# Nanobody design against a BrnT family toxin

The target is a bacterial BrnT family toxin.

Target sequence: MPSDIVCTVQENYVEHYSLGMEFEWDETKAATNQKKHGVSFEEAKTVFDNPLALIFDDEEHSVDEHREIIIGHSRNNRLLLVSYTERPNAIRIISARLATRREREDYEQNAF

Starting nanobody (numbered sequentially along the chain): EVQLVESGGGLVQAGGSLRLSCVASGITGKLRSMAWYRQPPGNERDWVATIVASVTNYADSVKGRFTVSRDNAKNTLYLQMNSLEPEDTATYYCWDVNRNIWGQGTLVTVSS

Folding the sequences together gives this model.
Amino acid sequence: MPSDIVCTVQENYVEHYSLGMEFEWDETKAATNQKKHGVSFEEAKTVFDNPLALIFDDEEHSVDEHREIIIGHSRNNRLLLVSYTERPNAIRIISARLATRREREDYEQNAF
Amino acid sequence: EVQLVESGGGLVQAGGSLRLSCVASGITGKLRSMAWYRQPPGNERDWVATIVASVTNYADSVKGRFTVSRDNAKNTLYLQMNSLEPEDTATYYCWDVNRNIWGQGTLVTVSS
Repeated sequence: MPSDIVCTVQENYVEHYSLGMEFEWDETKAATNQKKHGVSFEEAKTVFDNPLALIFDDEEHSVDEHREIIIGHSRNNRLLLVSYTERPNAIRIISARLATRREREDYEQNAF
Repeated sequence: EVQLVESGGGLVQAGGSLRLSCVASGITGKLRSMAWYRQPPGNERDWVATIVASVTNYADSVKGRFTVSRDNAKNTLYLQMNSLEPEDTATYYCWDVNRNIWGQGTLVTVSS
């Protein structure tokens, strides 16, 4: 899907908003996640564009690598929880799902 | 106890540059989802930039001229402002989104 995301190489086409941060994921896990949770990883990455997103450590799953959870509305205006890890030059999305009712209530209290 | 203190504002001529700093004190842990907002004289507070898990986003009016960054070793958020215009005149505030804490603001005045 492609094409003019590719790159700007001139100063007036500075890619600071995309520089140094790319997203990656396992395509098989993305397909499984879509079937299980109804959330594509393409949608999940849009949560990172939301200025109201909140980030928490995932201490339960941070044994071998540091995992975090981001909570926020996607571009499709759905409140998602996205599990990810930060790699040197990328964010690796591990899973994504809709917030439960309780999680939405908690998010709305903290956001206000 | 938790406080955000902005600094680096001042008077600058159009075309000039300033670097704003926002130092967080009294926190446990690291800076997570952070943002810069600004309030022009007599106007509402407007979003300027966010940094969420190292993903940066900018208002259209500052894109390509401003750069947000974060140094978690120093618990400091930065806003590098280049090619300043008189319309950038405002009080600039940093916001710790997770903790819902605002700084006191630092005034930037851009003269023509």

All structures and outcomes here come from computation, and none from experiment.

## CDR3 and CDR2 at the target's hydrophobic residues

Aspartate in place of the binder's Val97 is predicted to weaken binding greatly. In the starting design, this CDR3 valine rests against the target's Leu52 and Leu54, whereas the variant has no reliable modelled position on the target. A likely reason is the cost of burying a negative charge between leucines.

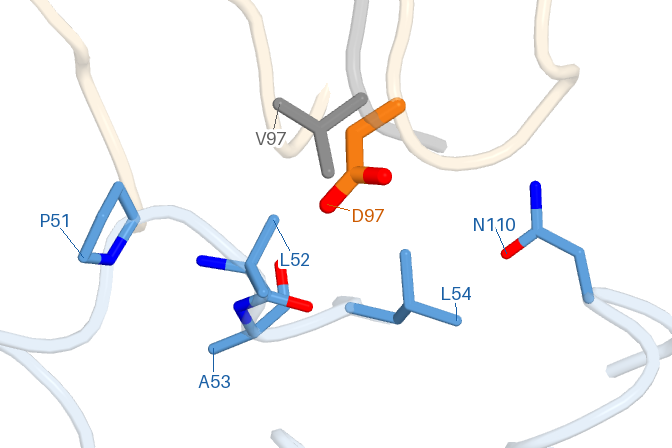
Aspartate in place of Val97 near target Leu52 and Leu54, with the old side chain gray, the new one orange and the target's residues blue. Each close-up shows one of several predicted models, with close polar atoms joined by dashes; the description keeps to bonds found in a majority of the models.

Methionine in place of Ala53, in the binder's CDR2, brings a large predicted loss. The alanine's methyl group meets the target's Phe48 and Tyr84, and with methionine the complex cannot be modelled with confidence. Both side chains are nonpolar, so the trouble is probably a shortage of room.

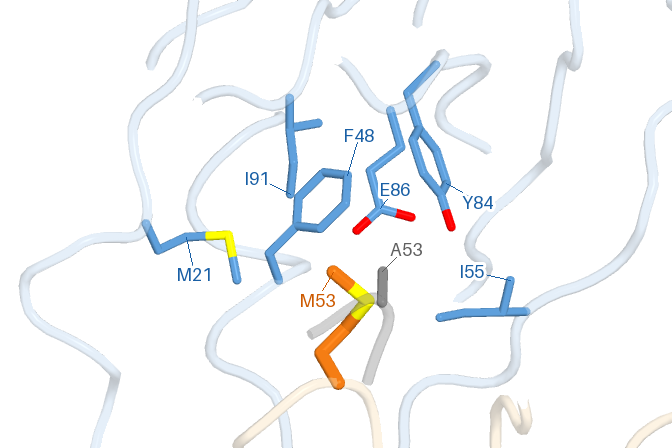
Methionine in place of binder Ala53, with target Phe48, Tyr84 and Ile91.

Threonine in place of Val55 and lysine in place of Asn57, both in CDR2, are together computed to be strongly unfavorable. Val55 sits among the target's Met21, Phe23 and Phe48, while Asn57 lies against its Asp49. The variant yields no dependable complex. A hydroxyl may suit that oily patch poorly, but the lysine could also be responsible.

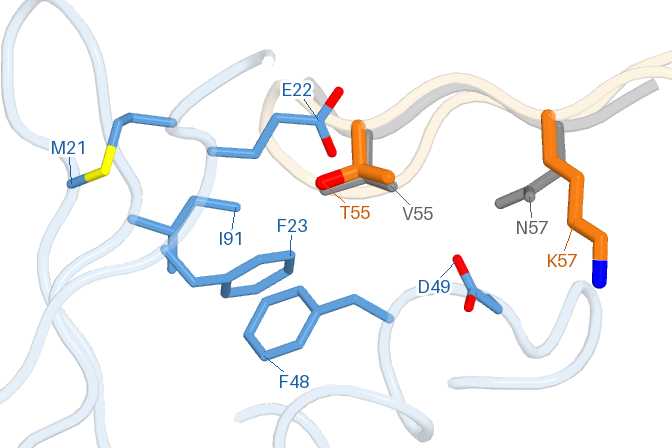
Threonine in place of Val55 and lysine in place of Asn57, with target Met21, Phe23, Phe48 and Asp49.

A design with aspartate in place of Ser54 in CDR2 and valine in place of Asn100 in CDR3 is expected to reduce affinity. The serine hydrogen-bonds to the target's Glu86. Aspartate instead touches the target's Met21 and puts a negative charge near that glutamate, a plausible source of repulsion. Val100 reaches the target's Asn110, where the asparagine has no steady partner, but the binder's Trp95 loses contact with target Leu52.

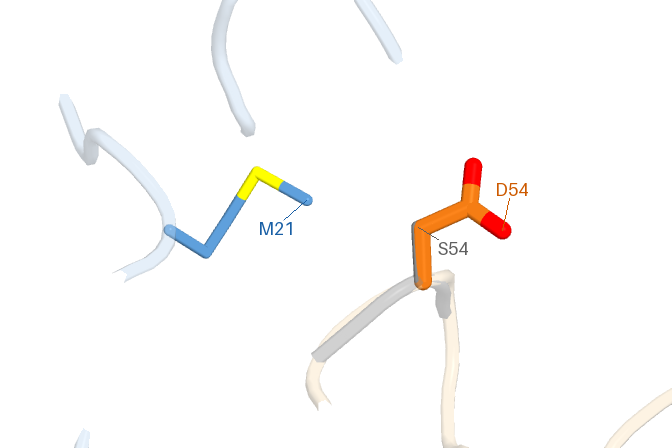
Aspartate in place of Ser54 beside target Met21, with the old binder laid onto the new pose.

## CDR1 and the target's 51–55 stretch, with neighboring CDR2

With arginine in place of Ser33 in CDR1 and valine in place of Thr56 in CDR2, predicted binding weakens sharply. Ser33 hydrogen-bonds to the backbone of the target's Ala53, while Thr56 has no consistent contact. The variant's placement is uncertain. Arginine seems the likelier cause, since it is much longer than a serine that already reaches the target's main chain.

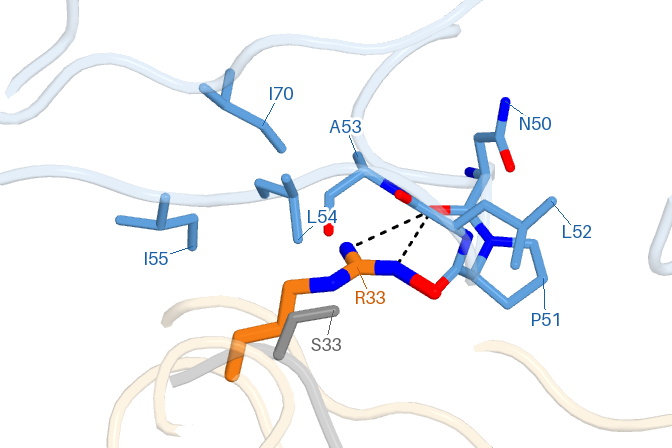
Arginine in place of Ser33, with target Pro51, Leu52, Ala53 and Leu54.

Glycine in place of the binder's Ala53, paired with isoleucine in place of Thr56, is computed to be unfavorable. Glycine gives up the contacts with target Phe48 and Tyr84 and only grazes Ile55 and Glu86. Position 56 still has no steady partner. The binder's Ser54 gains a backbone hydrogen bond with target Glu86, which apparently does not make up for the missing methyl group.

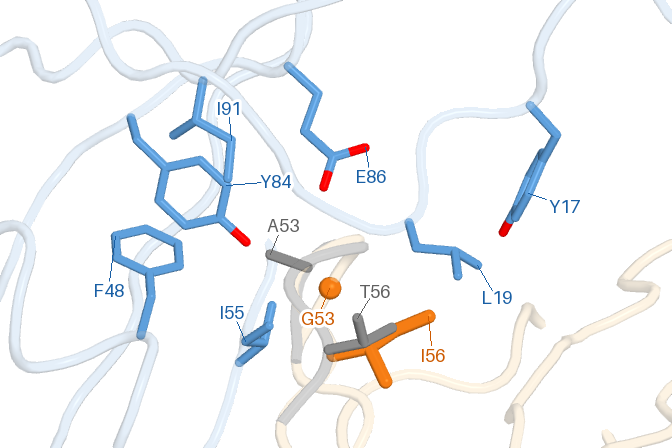
Glycine in place of binder Ala53 and isoleucine in place of Thr56, with target Phe48, Ile55, Tyr84 and Glu86.

Valine in place of both Ala53 and Ser54 on the binder gives a predicted loss. Val53 keeps the target's Phe48 and Tyr84 and also reaches Glu86 and Ile91, while Val54 trades the hydrogen bond to Glu86 for contact with Met21. The binder's Asn57 gains a hydrogen bond to the backbone of target Asp49, but its Val52 leaves target Ile55. The added bulk may displace the loop, so wider contact need not mean a better fit.

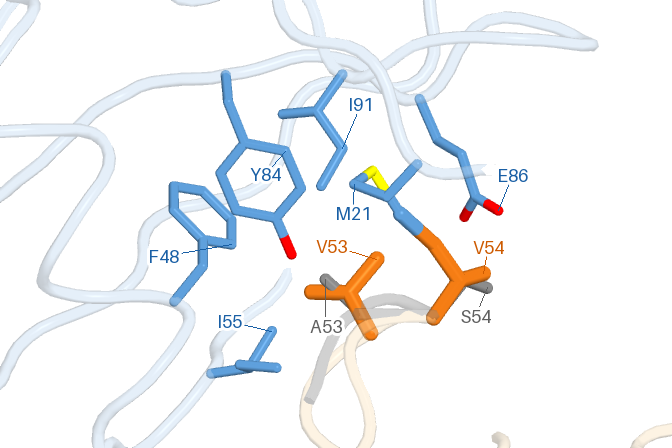
Valines in place of binder Ala53 and Ser54, with target Met21, Phe48, Tyr84, Glu86 and Ile91.

Tryptophan in place of the binder's Ala53, with valine in place of Asn98 in CDR3, is expected to reduce affinity severely. Asn98 lies against the target's Leu54 and hydrogen-bonds to the backbone of its Ile55. No trustworthy complex emerges for the variant. The indole ring may crowd the space beside target Phe48 and Tyr84, and valine has no side-chain group for hydrogen bonding, so either change could contribute.

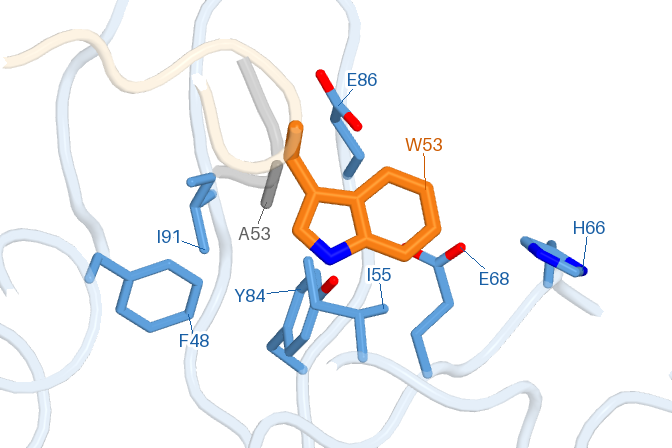
Tryptophan in place of binder Ala53 near target Phe48 and Tyr84, with the variant laid onto the earlier design's pose.

Alanine in place of Thr50 in CDR2 is predicted to strengthen binding, and this design becomes the incumbent. Both residues touch the target's Pro51, so the contacts do not explain the gain. A small nonpolar side chain may simply sit more comfortably against the proline ring.

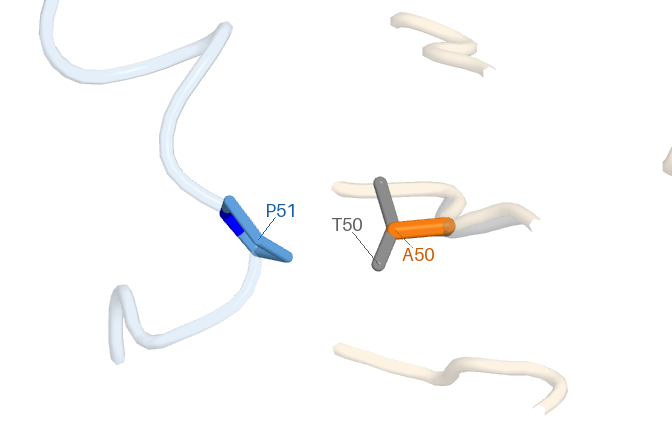
Alanine in place of Thr50, beside target Pro51.

Glutamate in place of Ser33 is computed to be highly unfavorable relative to the new incumbent. The serine's hydrogen bond to the backbone of target Ala53 gives way to a complex too uncertain to interpret. Since the design with arginine here also fares badly, the site probably rejects long, charged side chains of either sign.

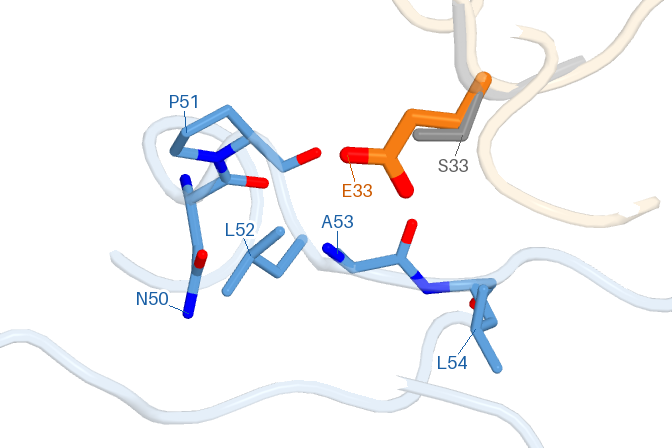
Glutamate in place of Ser33 near target Pro51, Leu52 and Ala53, with the variant laid onto the earlier design's pose.

Isoleucine in place of Val52 in CDR2 is expected to reduce affinity. Valine contacts the target's Ile55, and isoleucine keeps that contact while adding the target's Pro51 and Ala53. These contacts offer no clear explanation, though the extra carbon may crowd an already close fit.

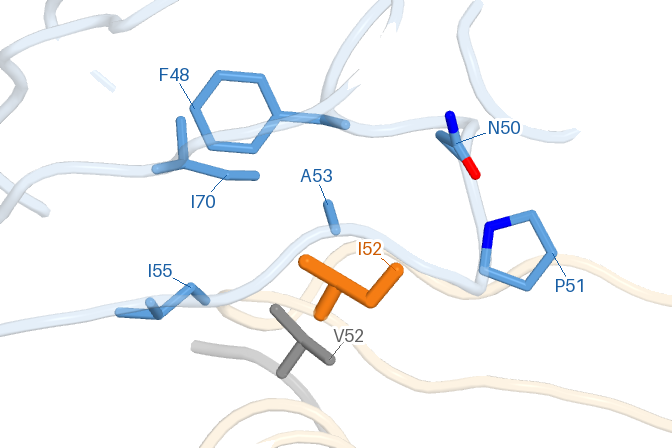
Isoleucine in place of Val52, with target Pro51, Ala53 and Ile55.

## CDR2 near the target's Phe48 and Glu86

A large predicted loss follows from lysine in place of the binder's Ala53 and tyrosine in place of Asn57. In the incumbent, Asn57 touches target Asp49 and also hydrogen-bonds to the backbone of Phe48. The variant cannot be placed reliably. A long, charged side chain probably suits the alanine's spot beside target Phe48 and Tyr84 poorly, although the tyrosine's share is unknown.

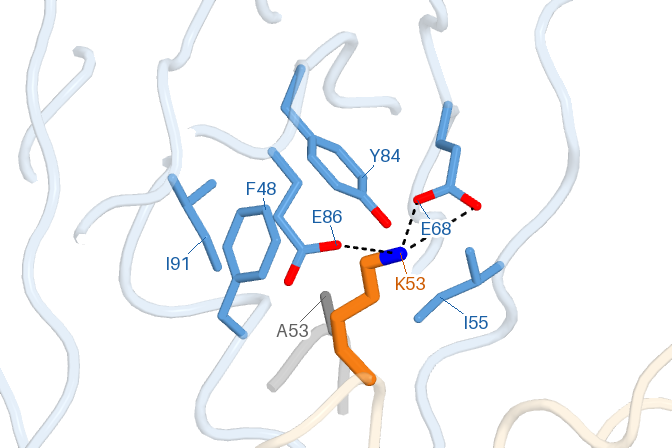
Lysine in place of binder Ala53, with target Phe48, Tyr84 and Glu86.

Threonine in place of Ser33 and arginine in place of Ser54 leave predicted affinity about the same, so the incumbent stays. Threonine preserves the hydrogen bond to the backbone of target Ala53 and also rests against that residue. Arginine exchanges the serine's bond to target Glu86 for contact with Met21 and Glu86 and hydrogen bonds to the backbone of Arg87, Pro88 and Ala90. The binder's Val52 loses target Ile55. Position 54 appears to have room for a long side chain, though the two changes could be offsetting each other.

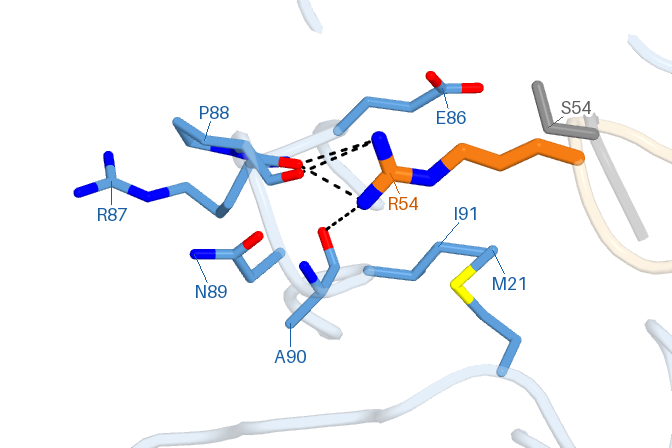
Arginine in place of Ser54, with target Met21, Glu86, Arg87, Pro88 and Ala90.

Serine in place of Asn57 is computed to be roughly neutral and is not carried forward. The shorter side chain loses the hydrogen bond to the backbone of target Phe48 and only brushes Asp49. The asparagine's interactions therefore seem to contribute little.

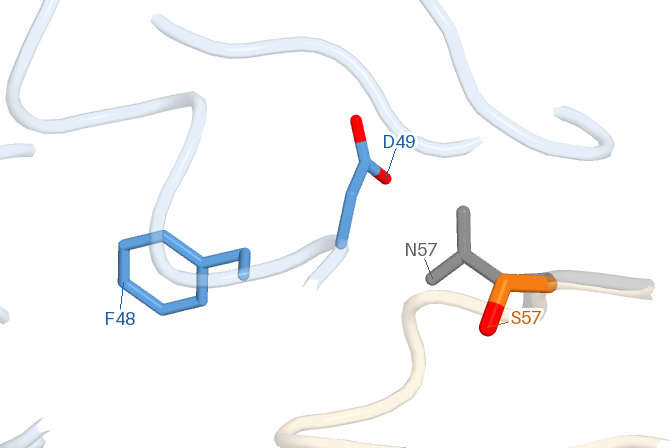
Serine in place of Asn57, with target Phe48 and Asp49.

## CDR3 along the target's strand, with CDR2

Isoleucine in place of Val52, now combined with phenylalanine in place of Asn98, is predicted to weaken binding drastically. The incumbent's contacts with target Leu54 and Ile55 cannot be followed, because the variant has no credible modelled arrangement. Isoleucine alone gives a smaller loss, so phenylalanine probably adds to it, perhaps by putting a bulky ring where asparagine hydrogen-bonds to the strand.

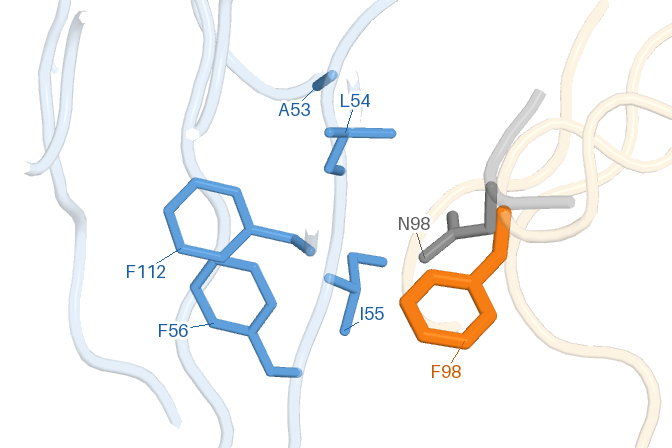
Phenylalanine in place of Asn98, with target Leu54, Ile55 and Phe56.

Isoleucine in place of Ser54, together with serine in place of Val97, is expected to enhance affinity, and both changes pass into the incumbent. Ile54 gives up the hydrogen bond to target Glu86 but nestles against Met21, Glu86, Asn89, Ala90 and Ile91. Ser97 swaps contact with target Leu52 and Leu54 for a hydrogen bond to the backbone of target Ala53. The binder's Val52 shifts from target Ile55 to Phe48, and its Asn100 meets target Asn110.

Neither change is tested alone. Still, the result suggests that position 97 accepts a small polar group, and that aspartate's problem there is its charge or shape.

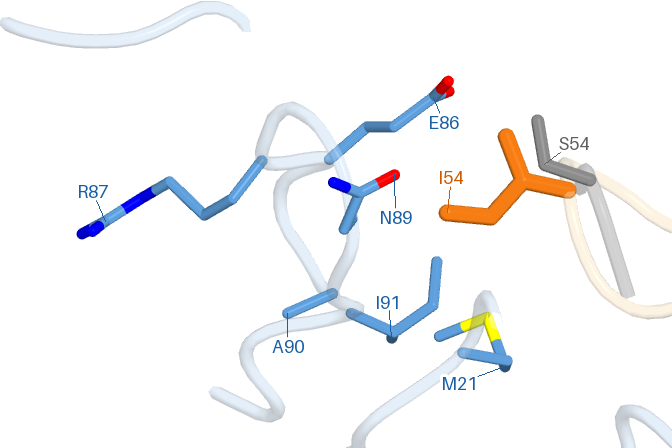
Isoleucine in place of Ser54, with target Met21, Glu86, Asn89, Ala90 and Ile91.

Methionine in place of Asn98 and glutamine in place of Asn100 are computed to be unfavorable together. Methionine lies along the target's Leu54, Ile55 and Phe56 but lacks the hydrogen bond to the Ile55 backbone. Glutamine still touches target Asn110, without the hydrogen bond that Asn100 makes in the incumbent. The binder's Ser97 switches its backbone partner from target Ala53 to Pro51, and Lys30 in CDR1 loses its salt bridge to target Glu68. The lost polar interactions may outweigh the added nonpolar contact.

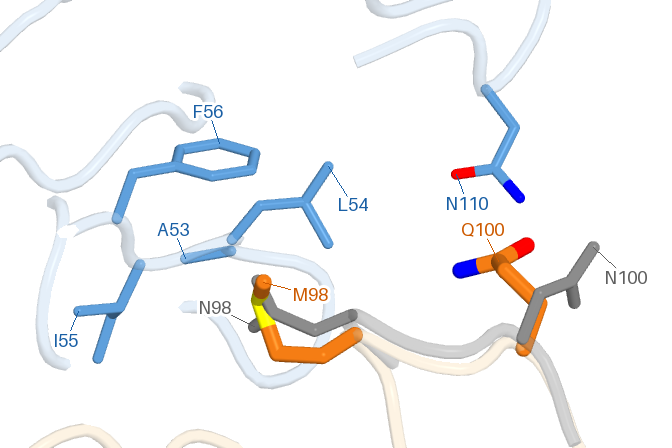
Methionine in place of Asn98 and glutamine in place of Asn100, with target Leu54, Ile55, Phe56 and Asn110.

Tyrosine in place of Thr56, with leucine in place of Trp95 in CDR3, gives a predicted gain, and both changes are kept. Neither old residue has a steady target contact in the incumbent. Tyr56 has none either, and Leu95 only skims target Leu52, so direct contacts do not account for the gain.

The binder does shift on the target. Its Ser97 now hydrogen-bonds to the backbone of target Pro51 and touches Leu52, and its Asn98 settles against target Ile55. Meanwhile the binder's Lys30, Ala53 and Ile54 part from target Glu68, Tyr84 and Glu86, respectively. The benefit may come from this reseating, and cannot be assigned to either change.

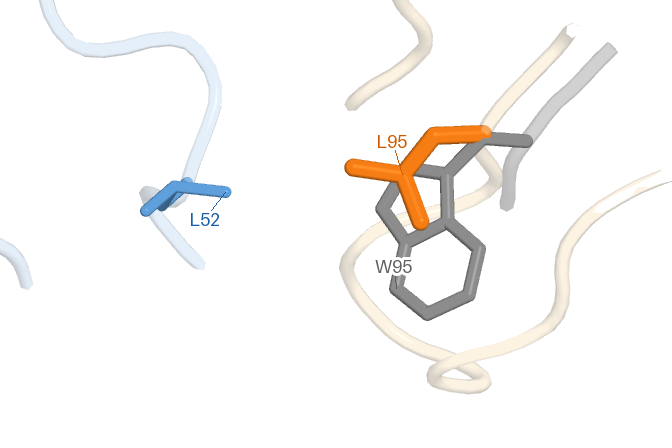
Leucine in place of Trp95, beside target Leu52.

## The whole interface

This last design is the best overall, carrying Ala50, Ile54, Tyr56, Leu95 and Ser97. Its interface is modelled with confidence, and it is predicted to bind far more strongly than the starting nanobody.

Final sequence: EVQLVESGGGLVQAGGSLRLSCVASGITGKLRSMAWYRQPPGNERDWVAAIVAIVYNYADSVKGRFTVSRDNAKNTLYLQMNSLEPEDTATYYCLDSNRNIWGQGTLVTVSS

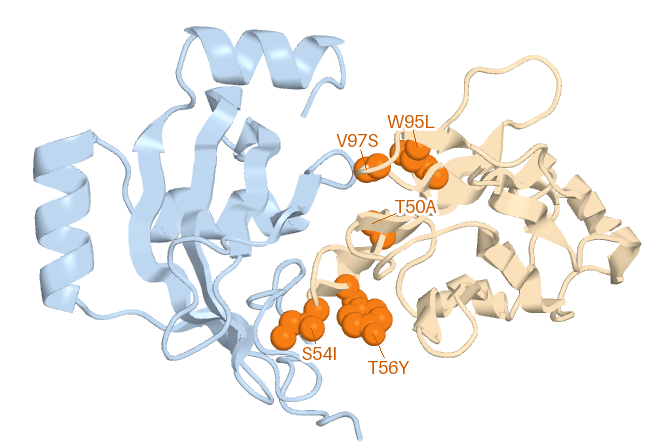
The whole final complex, with the target pale blue, the binder pale orange and the side chains that differ from the start as orange spheres.

The predictions favor a closely fitted, nonpolar CDR2. The binder's Val52, Ala53 and Val55 gather on the target's Phe48, while Ile54 and Val55 cover its Met21 and Ile54 also reaches Ile91. Alanine is preferred to threonine at binder position 50, where it joins framework Trp47 against target Pro51. Position 54 has room for a larger side chain, whereas every design that replaces the binder's Ala53 is predicted to lose affinity.

Along the target's 51–55 stretch, the predictions favor small, uncharged residues that can hydrogen-bond to the backbone: serine or possibly threonine at binder position 33, serine at 97 alongside Ile54, and asparagine at 98. The binder's Arg32 is not varied, but it contacts target Ile55 and forms salt bridges with Asp57 and Glu68 in both the starting and final models. Position 57 accepts either asparagine or serine.

The clearest things to avoid, by prediction, are extra bulk at binder positions 52 and 53, long charged side chains at 33, and aspartate at 97. Aspartate at 54, threonine at 55 and hydrophobic replacements for Asn98 also look unfavorable, though each is seen only alongside another change.